The starting design was an antibody Fv of 224 residues, modelled against an acylphosphatase from Bacillota. Every structure and binding effect described here was computed rather than measured.

Target sequence: MKTYKLLARGRVQGVGFRYTCTSLAKKVNVFGSVKNLANGDVEIILQGEGNNREEFITQIKNNQVNSAAQVESLEVIDTYDAQEMNDFQIRY

Starting design: VH: QVQLVQSGAELKKPGSSVKVSCKASGYTFTSSVMNWVKQAPGQGLEWIGRISPYSGNTHYNQDFKDKATLTVDKSTNTAYMELSSLRSEDTAVYYCAREFVFYLADWGQGTLVTVSS VL: DIQMTQSPSTLSASVGDRVTITCKASENIYNDLSWYQQKPGKAPKLLIYGASNLQTGVPSRFSGSGSGTDFTLTISSLQPDDFATYYCGQDYNLTTTFGQGTKVEVK

Predicted starting complex, target first:
Amino acid sequence: MKTYKLLARGRVQGVGFRYTCTSLAKKVNVFGSVKNLANGDVEIILQGEGNNREEFITQIKNNQVNSAAQVESLEVIDTYDAQEMNDFQIRY
Amino acid sequence: QVQLVQSGAELKKPGSSVKVSCKASGYTFTSSVMNWVKQAPGQGLEWIGRISPYSGNTHYNQDFKDKATLTVDKSTNTAYMELSSLRSEDTAVYYCAREFVFYLADWGQGTLVTVSS
Amino acid sequence: DIQMTQSPSTLSASVGDRVTITCKASENIYNDLSWYQQKPGKAPKLLIYGASNLQTGVPSRFSGSGSGTDFTLTISSLQPDDFATYYCGQDYNLTTTFGQGTKVEVK
């Protein structure tokens, strides 16, 4: 399954951002995971069809779903093959 | 503004190798996947592969797995493609292309590689 | 690999004509299709992404439609700058593949 790794930078930890990603993923029908990184960034693993991926990206980048978070950048840093995912989970 | 500036044209003999460079500017080099595309004379576009400057991970078109090697130098913001064991059918223009979000949004000017005896 | 078949291979047209180019995928690619324009001696330029989204700076006379396996690029009123070769490309699977191209030339 074609899989995208995204990196979110900004005020994205300690503000409910990972929960926001899981709720949005369910709403727009994308799959993957979200994880806090030690450097203060958030890693997102993303699978889904193009329209759904673009809607997910757009809502996260525009801060439309969490006023406590401030996403300054959201970038696709890797594209690779991985096993198909059928949920969207927080990872530790 | 995003710019991808490729190395100049190459004239090579069969059996030799060539290393094409693609210097990126106008964005954070590690924030986008770099792709390479072949266009033989008078022909269409053929995808060679991609490399993540962030992780160093590569993925190749099966047709190019034994022909092309993709690398990056993060200190110079430069992607490289090396073609080995050159043959006449390797004569083509080679493009680097930046994958922005999900699509090939920015392209280098191309590098002509000519292989002749 | 997903094969992309464009139609026609060559198209003769006049300024002001409505031009339609089709692209067919060998399997369902949903909307993961892009359209590119290439002029002689130049790199390809992204026109349309996600089947129907106009890239920034691309004139509104260009439009894309379709999903699944059948896709269309339309130029509503051909301009002198539009004589070029057009490619579709799929980004659904790990191996990107392109159509063979459609050359739009002066009638």

Binder residues carry HC (heavy chain) or LC (light chain), and all others belong to the target. Numbering is sequential along each chain, with no antibody scheme applied.

The first two HC loops lay along a target strand. HC S31 rested on E75, HC Y54 on I77 and HC V33 on D78. HC S52 hydrogen-bonded to the I77 backbone, and HC S55 and HC N57 to D78. HC R50 touched T79, close to the like charge of K2. In CDR-H3, HC F102 nestled among Y4, R53, E54, I57 and V76, where a helix met the sheet, while HC E99 hydrogen-bonded to T79 and HC Y103 to E54.

Near the start of that helix, LC Y30 lay against E49, LC N31 hydrogen-bonded to G50 and N51, and LC D32 formed a salt bridge with R53. The backbones of LC D91 and LC N93 bonded to K2, and LC L94 touched K2, Y80 and D81.

## Trial 1: HC 102

The change was F to G at HC position 102. The prediction placed it below the working design, at this point the starting sequence.

Glycine gave up the ring's contacts and only grazed target K2 and Y4. HC V101 moved against R53, I57 and V76, but HC Y103 lost its bond to E54. Having no side chain probably left space unfilled and loosened the loop. The change was dropped.

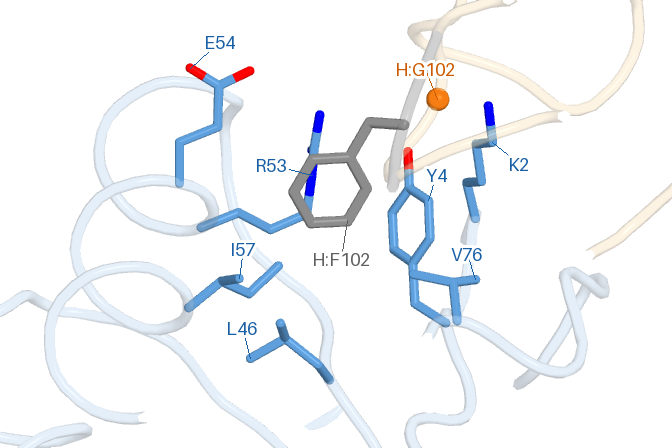
HC F to G at position 102, with the old side chain gray, the new residue orange and target residues including Y4, R53, I57 and V76 blue. Throughout, dashed lines are the polar contacts of just the one model drawn; a bond that most other predictions lack is treated as absent in the text.

## Trial 2: HC 57 and LC 93

N to H at HC position 57, with N to F at LC position 93, gave a predicted binder far poorer than the working design.

The asparagines had bonded to target D78 and, through the LC backbone, to K2. The variant could not be placed reliably, so its contacts were unknown and neither change could be singled out. Both were dropped.

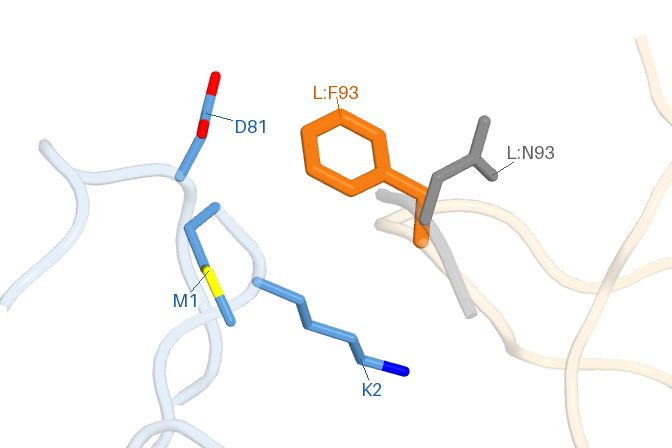
LC N to F at position 93, with target M1, K2 and D81.

## Trial 3: LC 49 and 92

Following Y to K at LC position 49 and Y to D at LC position 92, modelled binding was far weaker.

Framework residue LC Y49 had only brushed target E54, as LC Y92 in CDR-L3 had K2. No dependable binding arrangement emerged. Such slight contacts did not explain the loss, though the rings may have supported the binder's own loops. Both tyrosines stayed.

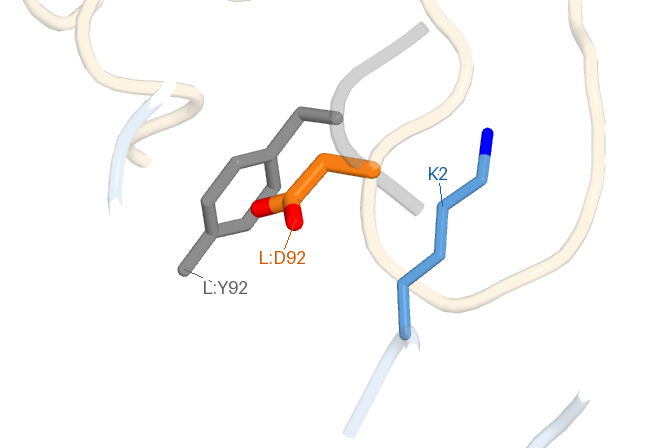
LC Y to D at position 92, with target K2.

## Trial 4: HC 102

Next to the working design, the variant with F to T at HC position 102 was predicted to bind about equally well.

Threonine kept only the contact with target Y4. LC L94 gained T79, while HC R50 and HC E99 lost it, and LC N31 sat less closely against N51. A small branched side chain apparently sufficed where glycine had not, so the ring seemed dispensable. With no gain, the change was not kept.

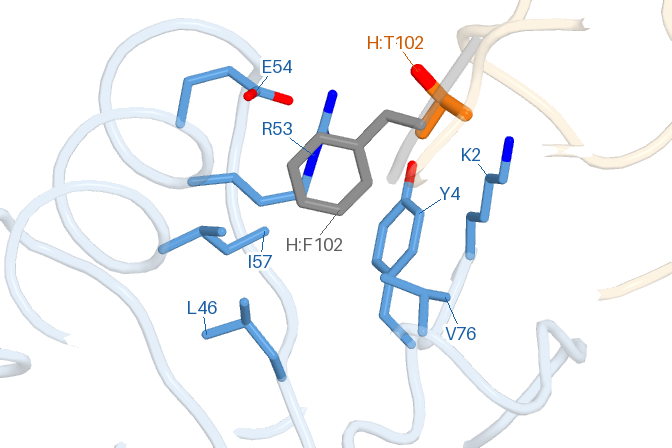
HC F to T at position 102, with target Y4, R53, E54, I57 and V76.

## Trial 5: HC 102 and LC 55

With F to L at HC position 102 and Q to H at LC position 55 included, the binder was expected to fall far short of the working design.

HC F102 had sat between the target's helix and sheet, whereas LC Q55 in CDR-L2 had made no lasting contact. The variant's placement was too uncertain to explain the result, and the pair was discarded.

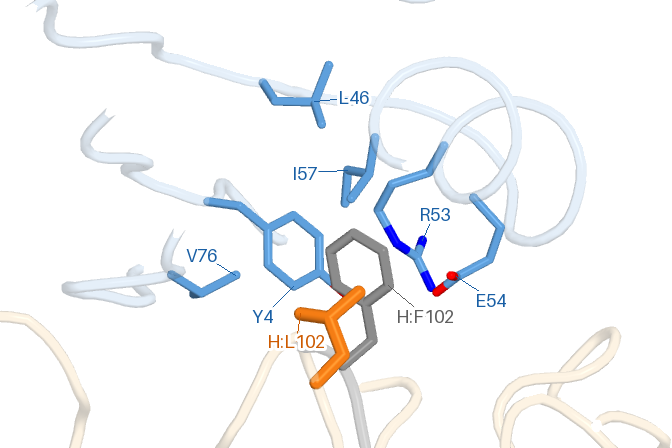
HC F to L at position 102, with target Y4, L46, R53, I57 and V76.

## Trial 6: HC 32 and LC 93

The changes were S to R at HC position 32 and N to D at LC position 93. Computed binding fell below that of the working design.

The serine had skimmed target V76, and the arginine merely skimmed E75 as well, forming no salt bridge. LC D93 preserved the backbone bond to K2, while HC E99 lost its bond to T79. Placing charges near opposite ones had produced no new pairing. Neither change was kept.

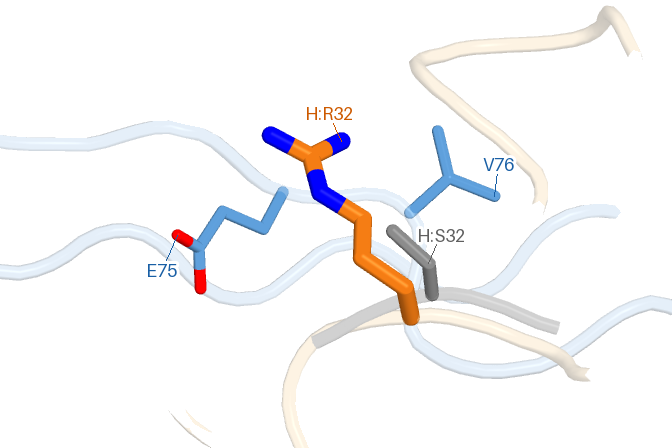
HC S to R at position 32, with target E75 and V76.

## Trial 7: HC 50 and 101

R to Y at HC position 50, with V to Y at HC position 101, made a poorer predicted binder than the working design.

HC Y50 removed the like charge beside target K2 and bonded to the T79 backbone. Where valine had hardly reached V76, HC Y101 lay against I57, K61 and V76 and bonded to K61 and the L74 backbone. LC L94 also gained T79. Against this, HC E99 lost its T79 bond and LC N31 eased away from N51. The contacts looked richer and did not explain the decline. Both changes were dropped.

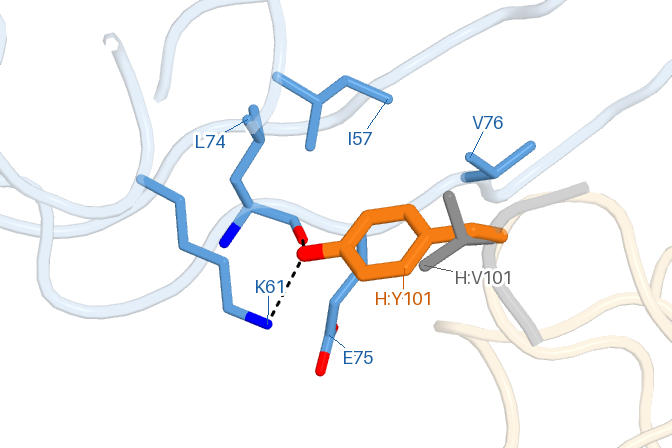
HC V to Y at position 101, with target I57, K61, L74 and V76.

## Trial 8: HC 102 and LC 30

After F to R at HC position 102 and Y to W at LC position 30, predicted binding was much weaker.

The arginine formed a salt bridge with target E54, but sat near the positive R53 and gave up the ring's nonpolar contacts. LC W30 rested on E49 as tyrosine had. HC V33 lost D78, and HC R50 and HC E99 lost T79, suggesting a looser hold on the strand. The pair was rejected.

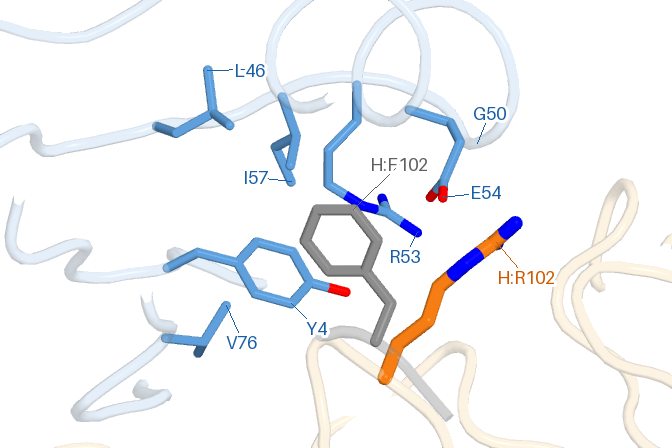
HC F to R at position 102, with target Y4, R53, E54 and I57.

## Trial 9: HC 102 and LC 49

Compared with the working design, the variant with F to L at HC position 102 and Y to I at LC position 49 was modelled to bind far worse.

No trustworthy pose was available to interpret. Both trials replacing LC Y49 had now ended this way, hinting at a role beyond its faint contact with target E54, although neither isolated it. The working design stood.

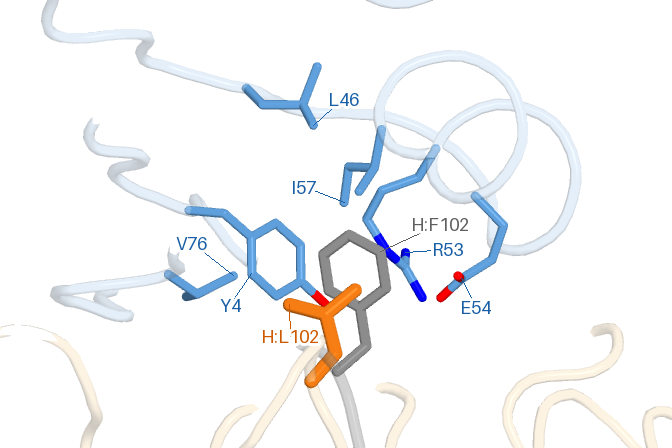
HC F to L at position 102, with target Y4, R53, E54 and V76.

## Trial 10: HC 102 and LC 30

Carrying F to R at HC position 102 and Y to T at LC position 30, the binder was predicted to underperform the working design by a wide margin.

The arginine again paired with target E54 beside R53, this time also touching G50. LC T30 retained E49 and LC L94 gained T79, but the same HC contacts with D78 and T79 disappeared as in trial 8. The repetition pointed to the arginine, though it was never tried alone. Neither change was kept.

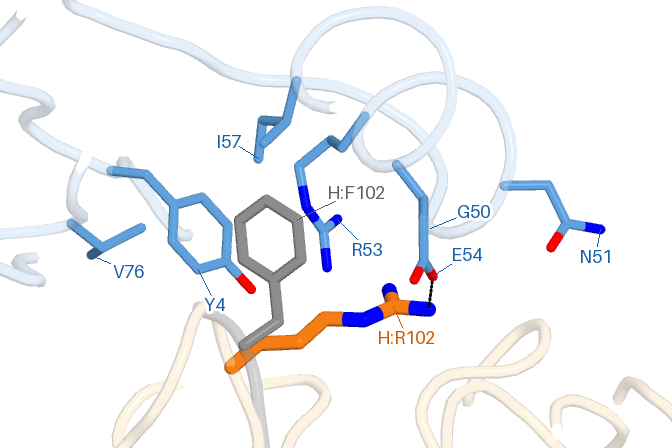
HC F to R at position 102, with target G50, N51, R53 and E54.

## Trial 11: HC 102 and LC 31

The changes were F to L at HC position 102 and N to E at LC position 31. The prediction put the variant roughly level with the working design.

Leucine retained contact with target Y4, R53 and V76. LC E31 stayed against G50 and N51 but kept only the hydrogen bond to the N51 backbone. HC R50 and HC E99 lost T79. Leucine was tolerated here, which cast suspicion on its partner changes in trials 5 and 9. The pair was not adopted.

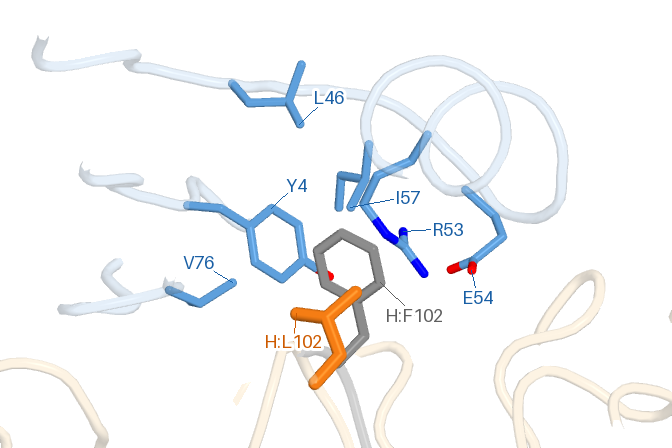
HC F to L at position 102, with target Y4, R53, I57 and V76.

## Trial 12: LC 96

T to D at LC position 96 gave a binder predicted to be about on par with the working design.

The threonine in CDR-L3 had no consistent target contact, whereas aspartate formed a salt bridge with K2. The cost of drawing both charges away from water may have offset their attraction. The working design remained as it was.

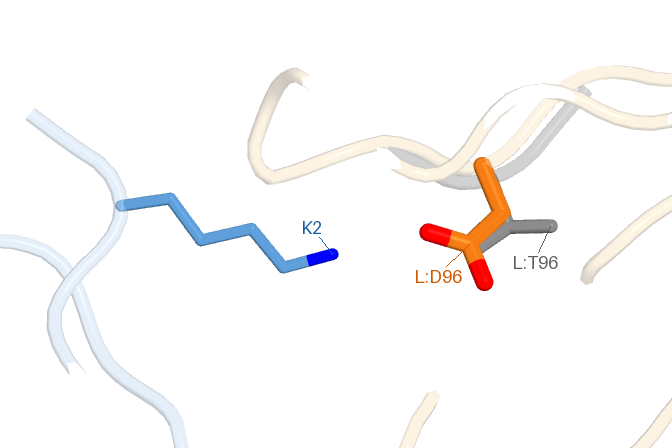
LC T to D at position 96, with target K2.

## Trial 13: HC 100 and LC 95

Following F to N at HC position 100 and T to D at LC position 95, the binder was predicted to bind more strongly.

Neither position touched the target steadily, before or after. Elsewhere, LC D32 gained a hydrogen bond to the G50 backbone and LC L94 reached T79. The benefit was probably indirect, perhaps through the shapes of CDR-H3 and CDR-L3, and could not be assigned to either change. Both entered the working design.

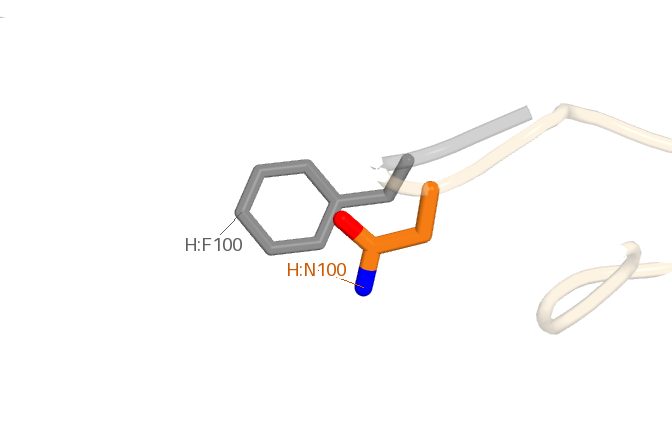
HC F to N at position 100, with no target residue near enough to draw.

## Trial 14: HC 31 and 54

Beside the updated working design, the variant with S to N at HC position 31 and Y to E at HC position 54 was computed to bind worse.

HC N31 kept target E75 and added I77, which HC E54 still touched. HC V101 reached I57, LC Y30 bonded to E49 and LC N31 to target E54. Meanwhile, HC Y103 drew away from target E54 and LC D32 lost its G50 bond. A carboxylate plausibly suited the nonpolar I77 less than a ring did, but this was not isolated. Both changes were dropped.

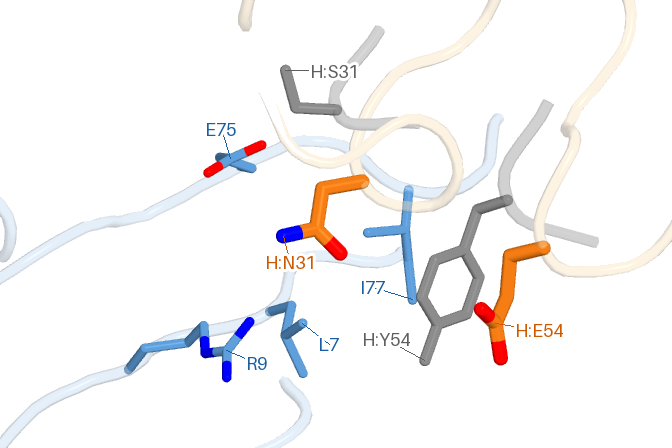
HC S to N at position 31 and Y to E at position 54, with target L7, R9, E75 and I77.

## Trial 15: HC 102 and LC 30

With F to Y at HC position 102 and Y to D at LC position 30 in place, the binder was expected to outbind the working design.

The pose shifted. HC Y102 lay against target K61, away from the phenylalanine's site among Y4, R53, E54 and I57. Where LC Y30 had rested on E49, LC D30 bonded to the G50 backbone despite the nearby like charge of E49. HC T28 gained a bond to R9, and HC V33 paired backbone to backbone with V76. HC R50 escaped the charge of K2, while HC Y103 lost E54. The gain seemed to come from this reseating as a whole. Both changes were carried forward.

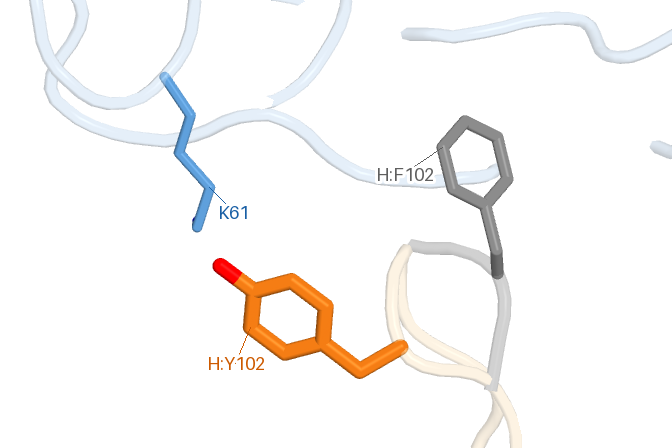
HC F to Y at position 102, with the old binder laid onto the new pose beside target K61.

## Trial 16: HC 57 and LC 32

The changes were N to F at HC position 57 and D to E at LC position 32. Modelled binding dropped far below that of the working design.

In this pose HC position 57 only brushed target D78 with either side chain, and LC E32 kept the salt bridge with R53. The losses lay elsewhere: the HC T28 bond to R9, the snug fit of HC V33 against V76, and a salt bridge that HC R50 had by then formed with D78. Either larger side chain might have nudged the binder out of position. Neither was kept.

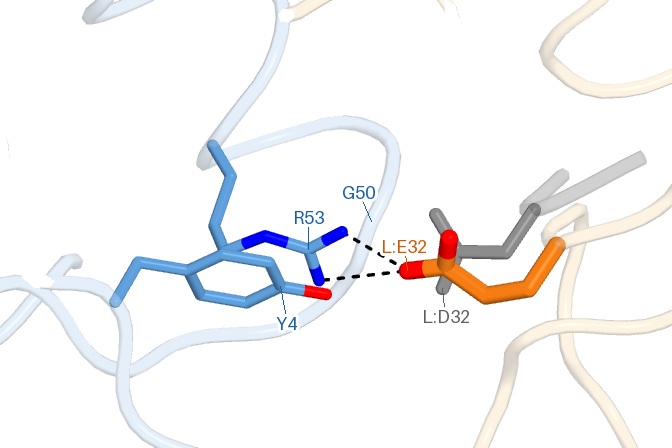
LC D to E at position 32, with target Y4, G50 and R53.

## Trial 17: LC 96

T to D at LC position 96, repeated on the current working design, gave a better predicted binder.

This time neither residue held a steady target contact, and HC R50 lost its salt bridge with D78 and its hydrogen bonds to T79. The contacts did not account for the gain. The same change had been neutral in trial 12, so its value apparently depended on the changes adopted since. It was kept.

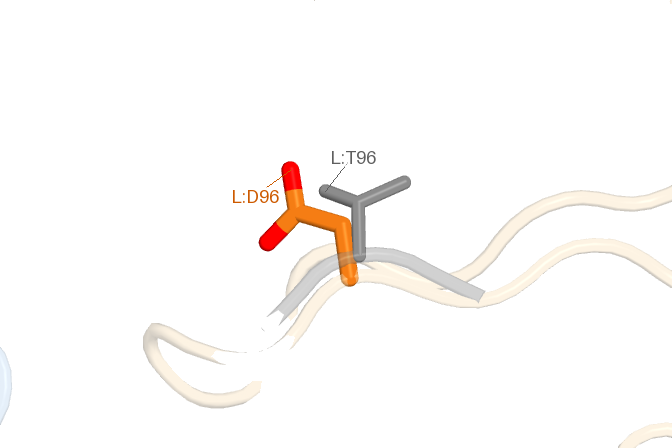
LC T to D at position 96, with no target residue near enough to draw.

## The resulting design

The best design came from trial 17. It carried HC F to N at position 100 and F to Y at 102, with LC Y to D at position 30 and T to D at 95 and 96. Its predicted binding was far better than at the start, and its interface was modelled with confidence.

Final design: VH: QVQLVQSGAELKKPGSSVKVSCKASGYTFTSSVMNWVKQAPGQGLEWIGRISPYSGNTHYNQDFKDKATLTVDKSTNTAYMELSSLRSEDTAVYYCARENVYYLADWGQGTLVTVSS VL: DIQMTQSPSTLSASVGDRVTITCKASENIDNDLSWYQQKPGKAPKLLIYGASNLQTGVPSRFSGSGSGTDFTLTISSLQPDDFATYYCGQDYNLDDTFGQGTKVEVK

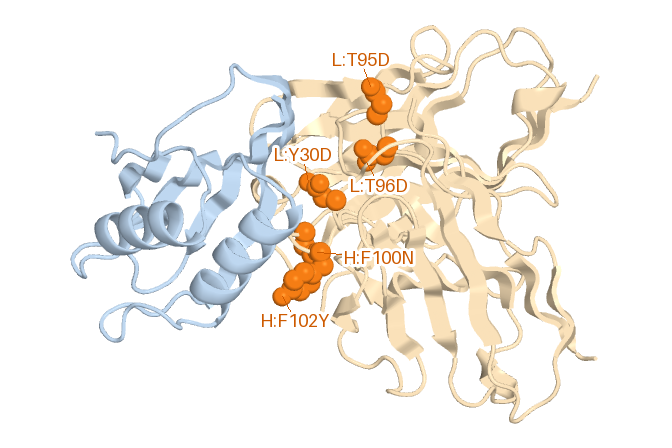
The whole final complex, with the target pale blue, the binder pale orange and the side chains that differ from the start as orange spheres.

## What the predictions favored

The predictions favored a close fit along the target strand from L74 to D81. Nonpolar side chains at HC V33, HC Y54 and HC V101 covered V76, I77 and nearby I57, with HC V33 also pairing to the V76 backbone. Small polar residues supplied hydrogen bonds: HC T28 to R9, HC S32 to E75, HC S52 to the I77 backbone, and HC S55 and HC N57 to D78. HC R98 met E75 with a positive charge, and the HC Y102 ring lay against K61.

At the helix, the favored side chains were short and polar or acidic: LC D30 and LC N31 around G50 and N51, LC D32 opposite R53, and LC N31 and LC N53 at E54. The LC D91 backbone held K2, and the nonpolar LC L94 covered K2 and T79 to D81. Many of these positions were never varied. Asparagine at HC 100 and aspartates at LC 95 and 96 accompanied gains without steady contact of their own.

The predictions argued against glycine at HC 102 and, from paired changes only, against arginine there, replacing LC Y49, rings at HC 57, an acid at HC 54 and a longer acid at LC 32. An added salt bridge or extra contacts did not by themselves signal stronger predicted binding, and a neutral change was worth revisiting once the pose had moved.